The target, a bacterial CYTH domain-containing protein: MATEVERKFLVATDAWRAGAQGARYCQGYIDTSDDTTVRIRIAGEEAFITVKGPTSGITRAEFEYPIPLEDAQAMLRDLCRQPLILKTRYDVPYGGKTWSVDVFGAENSGLVLAEIELDHPAEQVDLPPWVGQEVTHDPRYRNSALSSEPIPRPEHA

The starting binder, a nanobody: QVQLQESGGGLVQAGGSLRLSCAASGRDFSILGSGWYRQAPGKEREFVATIIDGRIPNYADSVKGRFTISRDNAKNTVYLQMNSLKPEDTAVYYCAALVIEPNPATGRLRLAYYWGQGTQVTVSS

Predicted complex (target, then binder):
């Protein structure tokens, strides 16, 4: 069990891309009756089930467990709401920290988001020049929301 | 390793139809999902359609009602039936597959994403 503290941004330019190698992610969400999320994710050779509680500020309770990849495949196929989230995640060092840059595909093609995990909610963060608008508190940019209400191609704003 | 081979592209007059095929070949793999993307000259690659095993297909708005994606799971082949074609549909069409396969170095299952080389579709007025 852990508490997740993160901030999320739209990506404004592609300056982060030089030399970065990404990992392919496929994930889906099992419907719940409240703001709790149940996520099934395959990332490279690993698979996980993740339960996240409701967000409080920029924090959420998180319970994450490795699961067999074959089970994740079956859950994504049979239990998760469609469409699934397809994205490539890049680890991008900046300012002594590692940023996650997610490049979305399929129904969310054209969307690129950056996230930074923090040790403390009030921690100051040196923002890279390639980030744009902060969307930490916009629920439309949660991955669980993107699975049901995609936001493809930012130019359609 | 998995290879994807597209076929069925070509030149067609507006209003016509084409059927694209994408066959996946290789060893010890299963396909979690398949899709079609397209790239017109001077444009970014864009999503066209996806299908996940046992699920309803999803389409880009620009092709709904005209295109149909389908799969023959036994043959590891995905199809894109394209009807009522318009000059705006002219593009290189790429199939993509999301695959579960053994990592040849470790033997552990992994998620892998493969692209075909693309097939040209040209719709003349």
């Amino acid at each position: 069990m852990a508490t997740e503290v993160e901030r999320k941004f739209l990506v404004a330019t592609d300056a982060w891309r030089a030399g970065a190698q990404g990992a392919r992610y496929c994930q889906g969400y099992i419907d719940t009756s409240d703001d709790t999320t149940v996520r099934i994710r395959i990332a490279g050779e690993e698979a996980f089930i993740t339960v996240k509680g409701p967000t409080s500020g920029i924090t959420r309770a998180e319970f994450e467990y490795p699961i067999p990849l074959e089970d994740a495949q079956a859950m994504l196929r049979d239990l998760c709401r469609q469409p699934l989230i397809l994205k490539t995640r890049y680890d991008v060092p900046y300012g002594g920290k590692t940023w996650s840059v997610d490049v979305f595909g399929a129904e969310n093609s054209g969307l690129v988001l950056a996230e930074i995990e923090l040790d403390h909610p009030a921690e100051q963060v040196d923002l890279p020049p390639w980030v744009g608008q902060e969307v930490t508190h916009d629920p439309r940019y949660r991955n669980s929301a993107l699975s049901s209400e995609p936001i493809p191609r930012p130019e359609h704003a | 390793q998995v290879q994807l081979q597209e076929s069925g592209g070509g030149l067609v007059q507006a209003g016509g139809s084409l059927r694209l095929s994408c066959a996946a070949s290789g060893r010890d793999f299963s396909i979690l999902g398949s899709g079609w993307y397209r790239q017109a000259p001077g444009k970014e690659r864009e999503f066209v359609a996806t299908i996940i095993d046992g699920r309803i297909p999803n389409y880009a708005d620009s092709v709904k009602g005209r295109f149909t994606i389908s799969r023959d799971n036994a043959k590891n082949t995905v199809y894109l039936q394209m009807n009522s074609l318009k000059p705006e549909d002219t593009a290189v069409y790429y199939c993509a597959a999301l695959v579960i396969e053994p990592n040849p170095a470790t033997g552990r299952l992994r998620l892998a994403y493969y692209w075909g080389q693309g097939t040209q579709v040209t719709v003349s007025s």

The site has a nonpolar core of target Cys26, Ile42, Leu69, Leu76, Leu84 and Leu86, bordered by the charges of Arg24, Glu45, Arg77 and Glu107. The binder meets it with all three CDR loops and with framework residues Tyr37 and Phe47. Numbering is sequential along each chain, not by an antibody scheme.

Nothing here is measured: structures and outcomes alike are computed predictions. Each candidate makes one or more swaps in the best binder so far, the baseline.

Applied to the baseline, p.Leu98Val + p.Leu111Lys is predicted to disfavor binding. In CDR3, Leu98 lies against target Cys26 and Leu86, and Leu111 against target Arg24, Tyr25, Cys26 and Ile42. The candidate cannot be placed reliably. A smaller side chain at 98 or a charge at 111 could each spoil this packing.

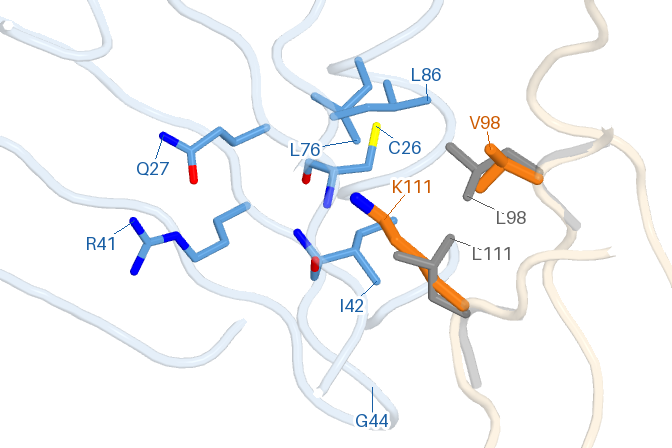
The p.Leu98Val + p.Leu111Lys candidate is laid onto the earlier pose, with old side chains gray, new ones orange, and target residues including Cys26, Ile42 and Leu86 blue. Here and below, any dashes link polar atoms that lie close in one sampled model; the description keeps to bonds found in a majority of the models.

What p.Asn58Arg does to predicted binding, relative to the baseline, is reduce it. Asn58 in CDR2 rests against target Pro83 and Glu107. Arginine may be too long for that space, though no dependable pose is available to check this.

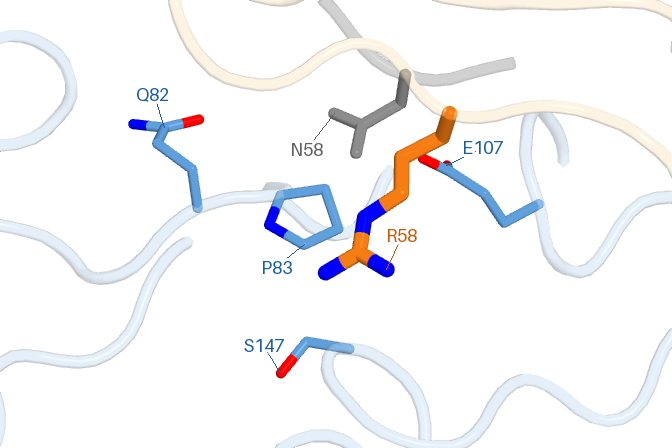
The p.Asn58Arg swap appears with target Gln82, Pro83 and Glu107.

Compared with the baseline, p.Asp53Glu produces much tighter predicted binding. Asp53 in CDR2 leans on target Arg77, which the longer glutamate only grazes, while binder Tyr113 gains contact with target Leu86. These small shifts do not explain so large a gain. The candidate becomes the baseline.

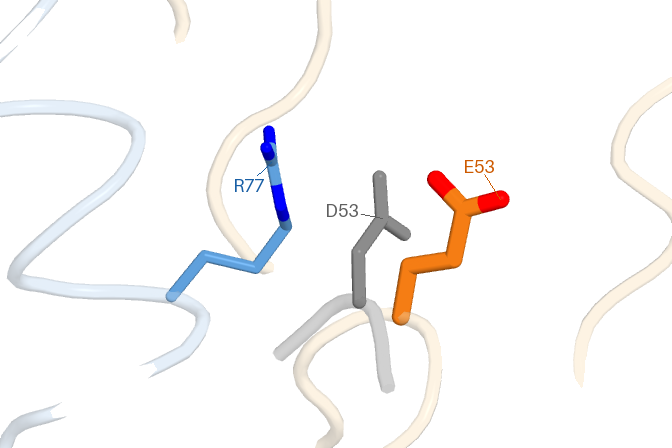
The p.Asp53Glu swap is shown beside target Arg77.

Applied to this new baseline, p.Arg55Ser strongly disfavors modelled binding. Arg55 in CDR2 hydrogen-bonds to the backbone of target Arg77 and Cys80 and lies along Gln82. Serine is probably too short to reach those backbone groups, and the candidate has no trustworthy placement.

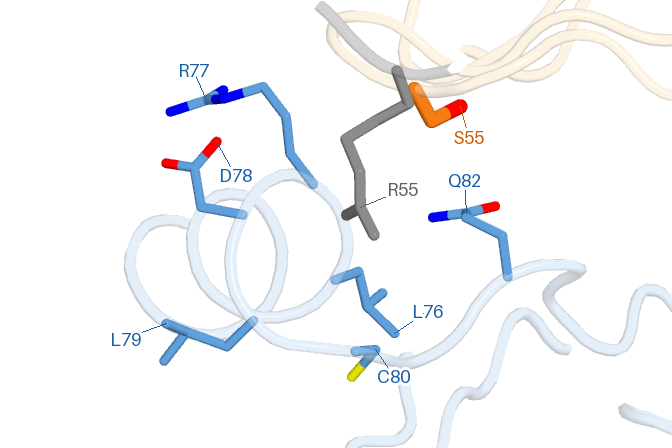
The p.Arg55Ser swap is drawn with target Leu76 through Cys80, and Gln82.

What p.Asn58Arg does to predicted binding, with Glu53 now in the baseline, is reduce it sharply. Where the asparagine touches target Glu107, arginine forms a salt bridge with it and also meets target Gln82 and Pro83. These contacts look attractive and leave the loss unexplained.

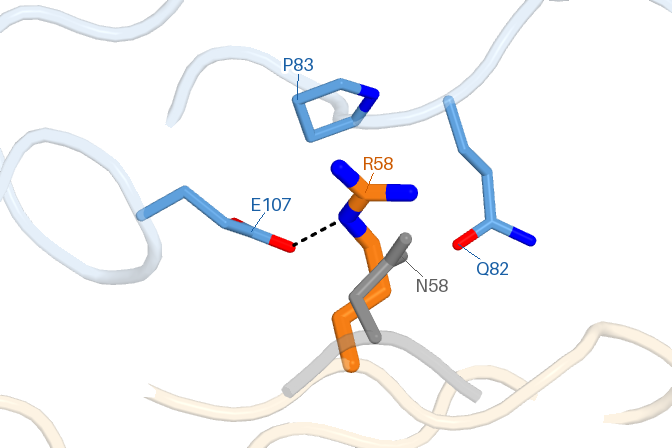
Target Gln82, Pro83 and Glu107 are shown around p.Asn58Arg.

Compared with the baseline, p.Ile52Asp + p.Asn58Met produces much looser computed binding. In CDR2, Ile52 sits against target Arg77 and Leu84, and Asn58 against target Glu107. No reliable pose emerges. Aspartate may be costly to bury beside a leucine, and methionine lacks asparagine's polar amide, so either swap could be responsible.

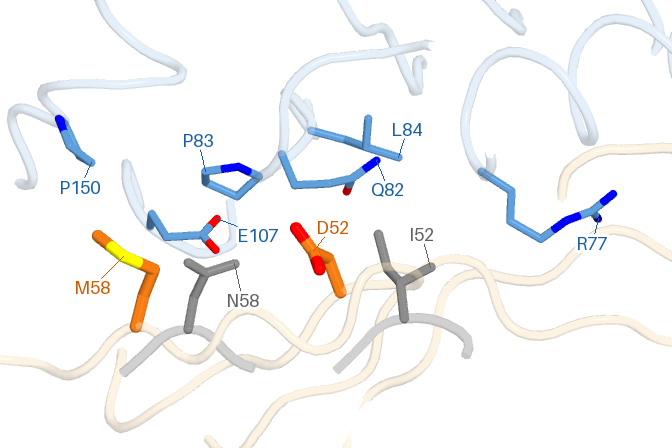
The p.Ile52Asp + p.Asn58Met swaps appear with target Arg77, Gln82, Leu84 and Glu107.

Applied to the baseline, p.Leu111Gln + p.Tyr113Pro is expected to disfavor binding heavily. Besides its side-chain packing, binder Leu111 shares a backbone hydrogen bond with target Gly44, while binder Tyr113 covers target Arg24 and Leu86. The candidate's placement is uncertain. Glutamine brings polarity to a largely nonpolar patch, and proline may distort this stretch of CDR3.

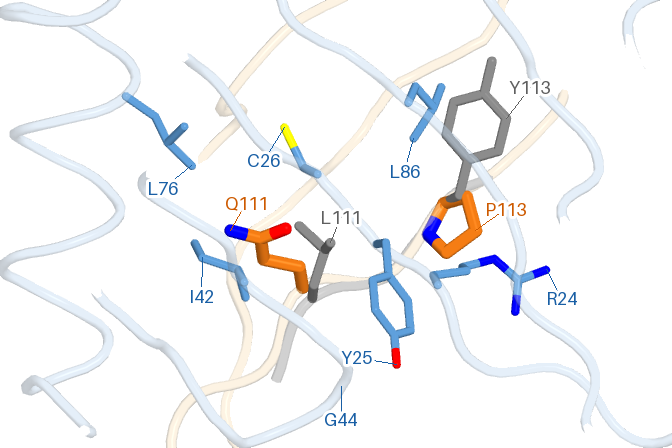
The p.Leu111Gln + p.Tyr113Pro candidate is overlaid on the earlier pose near target Arg24, Cys26, Gly44 and Leu86.

The predicted effect of p.Ile100Leu + p.Asn103Arg, relative to the baseline, is to reduce binding greatly. In CDR3, Ile100 nestles against target Leu69 and Gln73, and Asn103 hydrogen-bonds to target Glu45. Without a credible pose, altered branching at 100 and added bulk at 103 both remain possible causes.

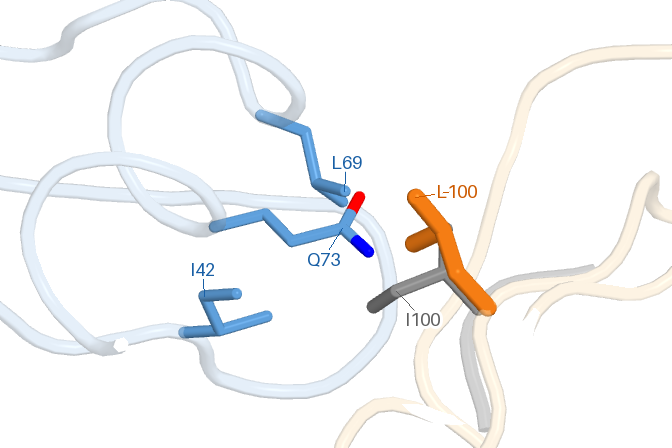
The p.Ile100Leu swap is laid onto the earlier pose with target Ile42, Leu69 and Gln73.

Compared with the baseline, p.Arg110Gln + p.Tyr113Glu produces tighter predicted binding. In CDR3, Glu113 gives up the tyrosine's contact with target Leu86 but stays against target Arg24, now with a salt bridge. Binder Arg110 rests on target Glu45, whereas glutamine only brushes it and its neighbors. Elsewhere, binder Leu32 and Asn58 pick up target Cys26 and Pro83, respectively. The new charge pair is a plausible cause, but neither swap is tested alone. Both enter the baseline.

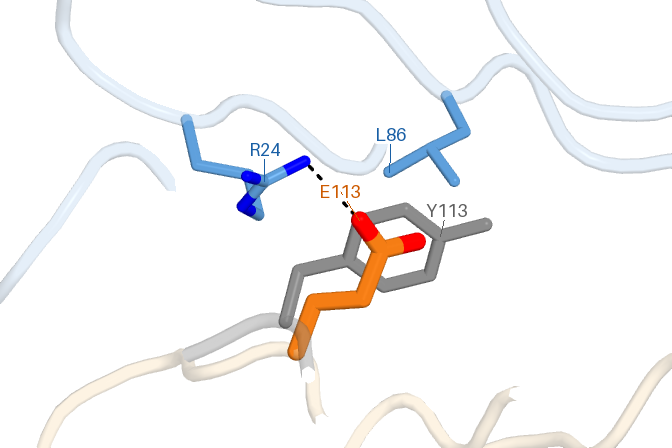
The p.Tyr113Glu swap is shown with target Arg24 and Leu86.

Applied to that baseline, p.Asn103Tyr + p.Gln110Lys disfavors computed binding. Tyrosine keeps the hydrogen bond to target Glu45 and presses against it, and lysine is as loosely engaged as the glutamine it replaces. However, binder Thr106 loses its hydrogen bond to target Glu45, and binder Asn58 leaves target Pro83. The larger ring may unsettle the CDR3 tip.

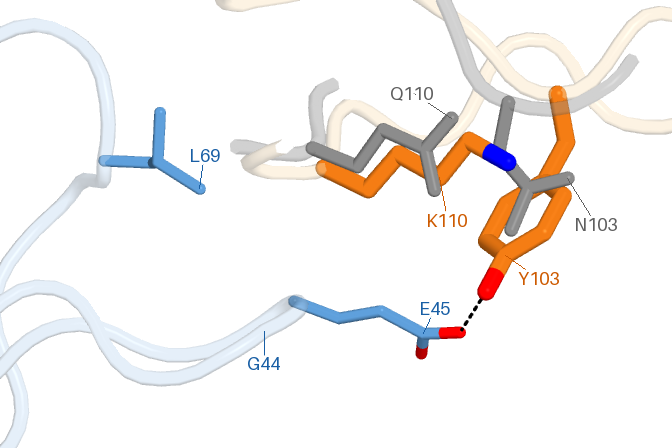
The p.Asn103Tyr + p.Gln110Lys swaps are drawn with target Gly44, Glu45 and Leu69.

What p.Asn58Arg does to modelled binding, relative to the current baseline, is reduce it steeply. Arginine again forms a salt bridge with target Glu107, this time losing the asparagine's contact with target Pro83, while binder Gln110 settles against target Glu45. Perhaps the charge pair cannot repay the cost of confining a long side chain and stripping away its water.

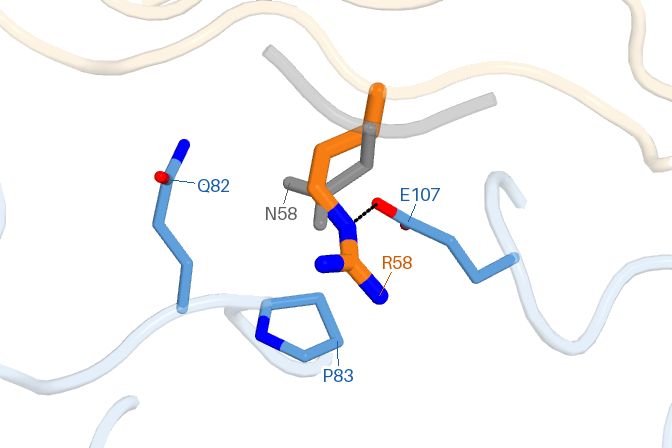
The p.Asn58Arg swap is seen alongside target Gln82, Pro83 and Glu107.

Compared with the baseline, p.Leu32Pro + p.Thr50Val produces far looser predicted binding. Leu32 in CDR1 fits against target Cys26 and Leu76, whereas proline merely skims target Gln73. In CDR2, valine lacks the hydroxyl with which Thr50 hydrogen-bonds to target Glu107. Either loss could matter, and gains elsewhere, including a hydrogen bond from binder Arg55 to the target Leu76 backbone, apparently do not compensate.

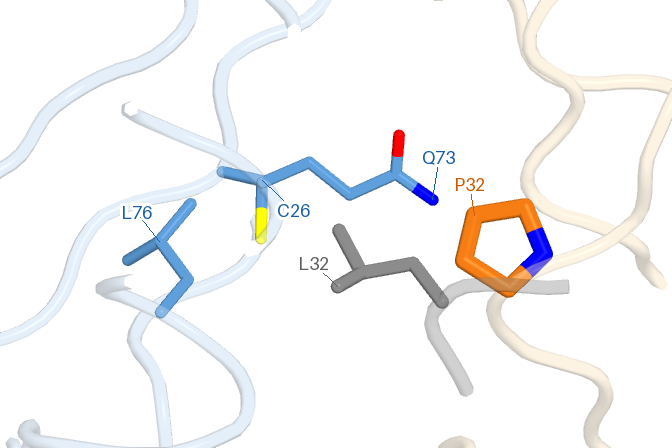
The p.Leu32Pro swap appears with target Cys26, Gln73 and Leu76.

Applied to the baseline, p.Gly33Met + p.Ile56Pro is predicted to favor binding. Neither original residue touches the target consistently. Now Met33 in CDR1 reaches target Leu86, and the backbone of Pro56 in CDR2 hydrogen-bonds to target Gln82. Binder Asn58 also bonds to that glutamine, leaving target Pro83. Methionine may extend the nonpolar packing and proline may steady its loop, though their shares cannot be separated. Both are carried forward.

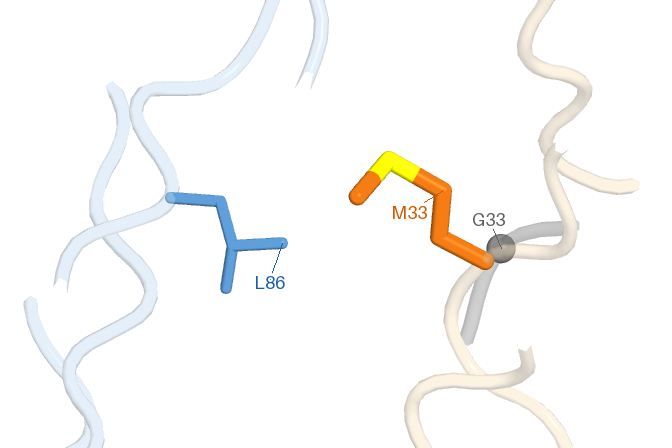
The p.Gly33Met swap is shown beside target Leu86.

What p.Ile100Asp + p.Leu111Ile does to expected binding, relative to this baseline, is reduce it greatly. The candidate has no dependable pose. Aspartate puts a charge where binder Ile100 meets target Leu69 and Gln73. Isoleucine branches closer to the backbone than leucine and may fit less well against target Cys26 and Ile42.

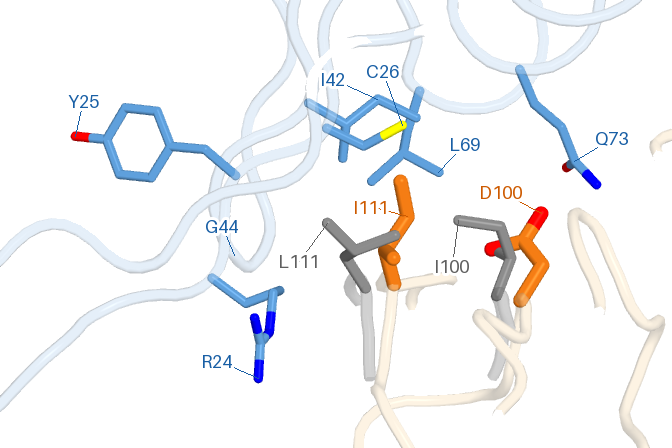
The p.Ile100Asp + p.Leu111Ile candidate is overlaid on the earlier pose with target Cys26, Ile42, Leu69 and Gln73.

Compared with the baseline, p.Arg55Phe + p.Thr106Arg produces much looser modelled binding. Phenylalanine lies against target Arg77 and Gln82 but cannot supply arginine's hydrogen bonds to the target backbone. In CDR3, Arg106 trades the threonine's hydrogen bond with target Glu45 for a salt bridge, and binder Met33 gains target Leu84. The earlier serine result suggests position 55 as the cause, without clearing 106.

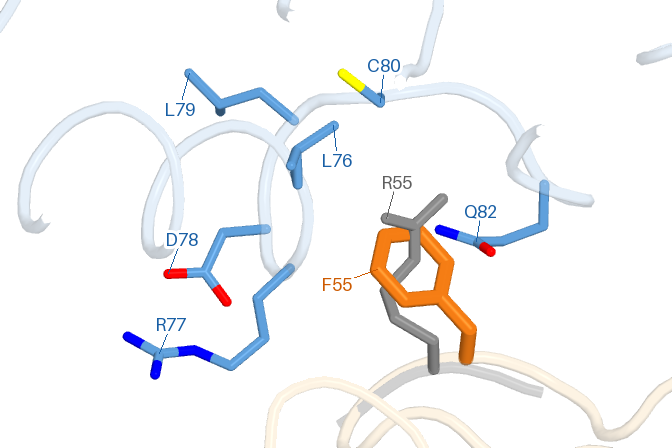
The p.Arg55Phe swap is drawn with target Arg77, Cys80 and Gln82.

Applied to the baseline, p.Pro56His is roughly binding-neutral in the prediction. Both residues hydrogen-bond to target Gln82 through their backbone, which suggests that proline's rigidity is not essential here. The baseline keeps Pro56.

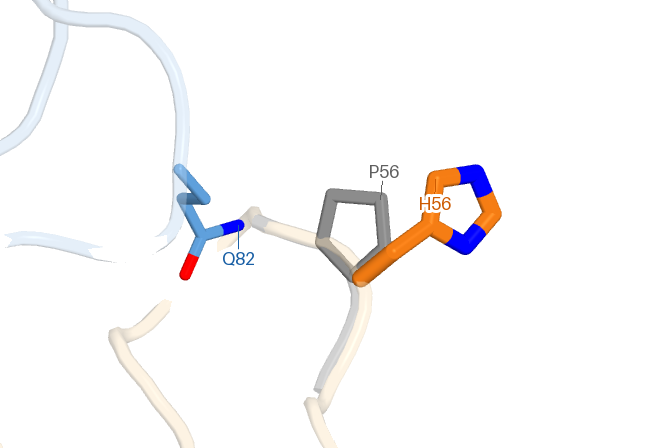
The p.Pro56His swap appears next to target Gln82.

What p.Ile52Gln + p.Glu113Trp does to predicted binding, relative to the baseline, is reduce it severely. Glutamine replaces the nonpolar side chain facing target Arg77 and Leu84, and tryptophan cannot keep the salt bridge to target Arg24. The candidate cannot be positioned with confidence, so either explanation is tentative.

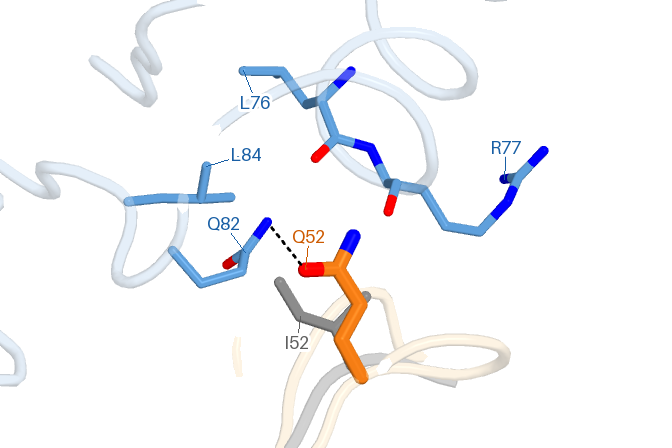
The p.Ile52Gln swap is shown with target Leu76, Arg77, Gln82 and Leu84.

The best design overall carries p.Gly33Met + p.Asp53Glu + p.Ile56Pro + p.Arg110Gln + p.Tyr113Glu. Its interface is confidently modelled, and it is predicted to bind far better than the start.

Its sequence: QVQLQESGGGLVQAGGSLRLSCAASGRDFSILMSGWYRQAPGKEREFVATIIEGRPPNYADSVKGRFTISRDNAKNTVYLQMNSLKPEDTAVYYCAALVIEPNPATGRLQLAEYWGQGTQVTVSS

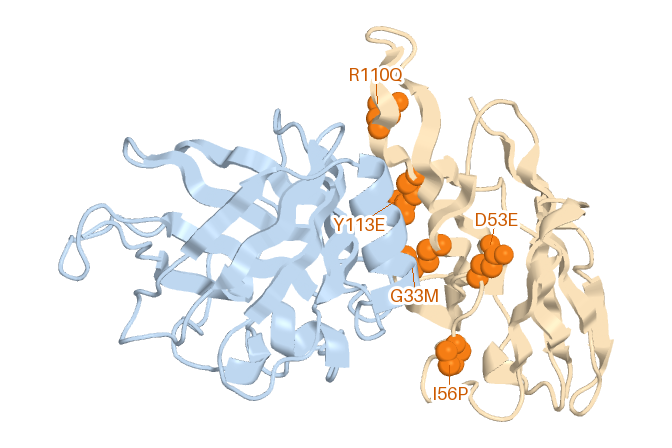
The whole final complex shows the target in pale blue and the binder in pale orange, with side chains that differ from the start as orange spheres.

For this target, the predictions favor aliphatic side chains over the nonpolar core: binder Leu32, Met33, Ile52, Leu98, Ile100 and Leu111. The evidence comes from paired swaps, so it supports the group more firmly than any member.

Around the rim, they favor binder Arg55 to hydrogen-bond with the target backbone and Glu113 to pair with target Arg24. Compact polar residues suit the target's acids, with binder Thr50 and Asn58 at target Glu107, and binder Asn103 and Thr106 at target Glu45. Glutamate is strongly preferred to aspartate at binder position 53, for unclear reasons, while position 56 binds through its backbone and accepts proline or histidine.

The predictions argue against putting charge or polarity into the core, or proline at binder position 32 or 113. Most directly, they argue against giving up binder Arg55 and against arginine at 58, even when it forms a salt bridge.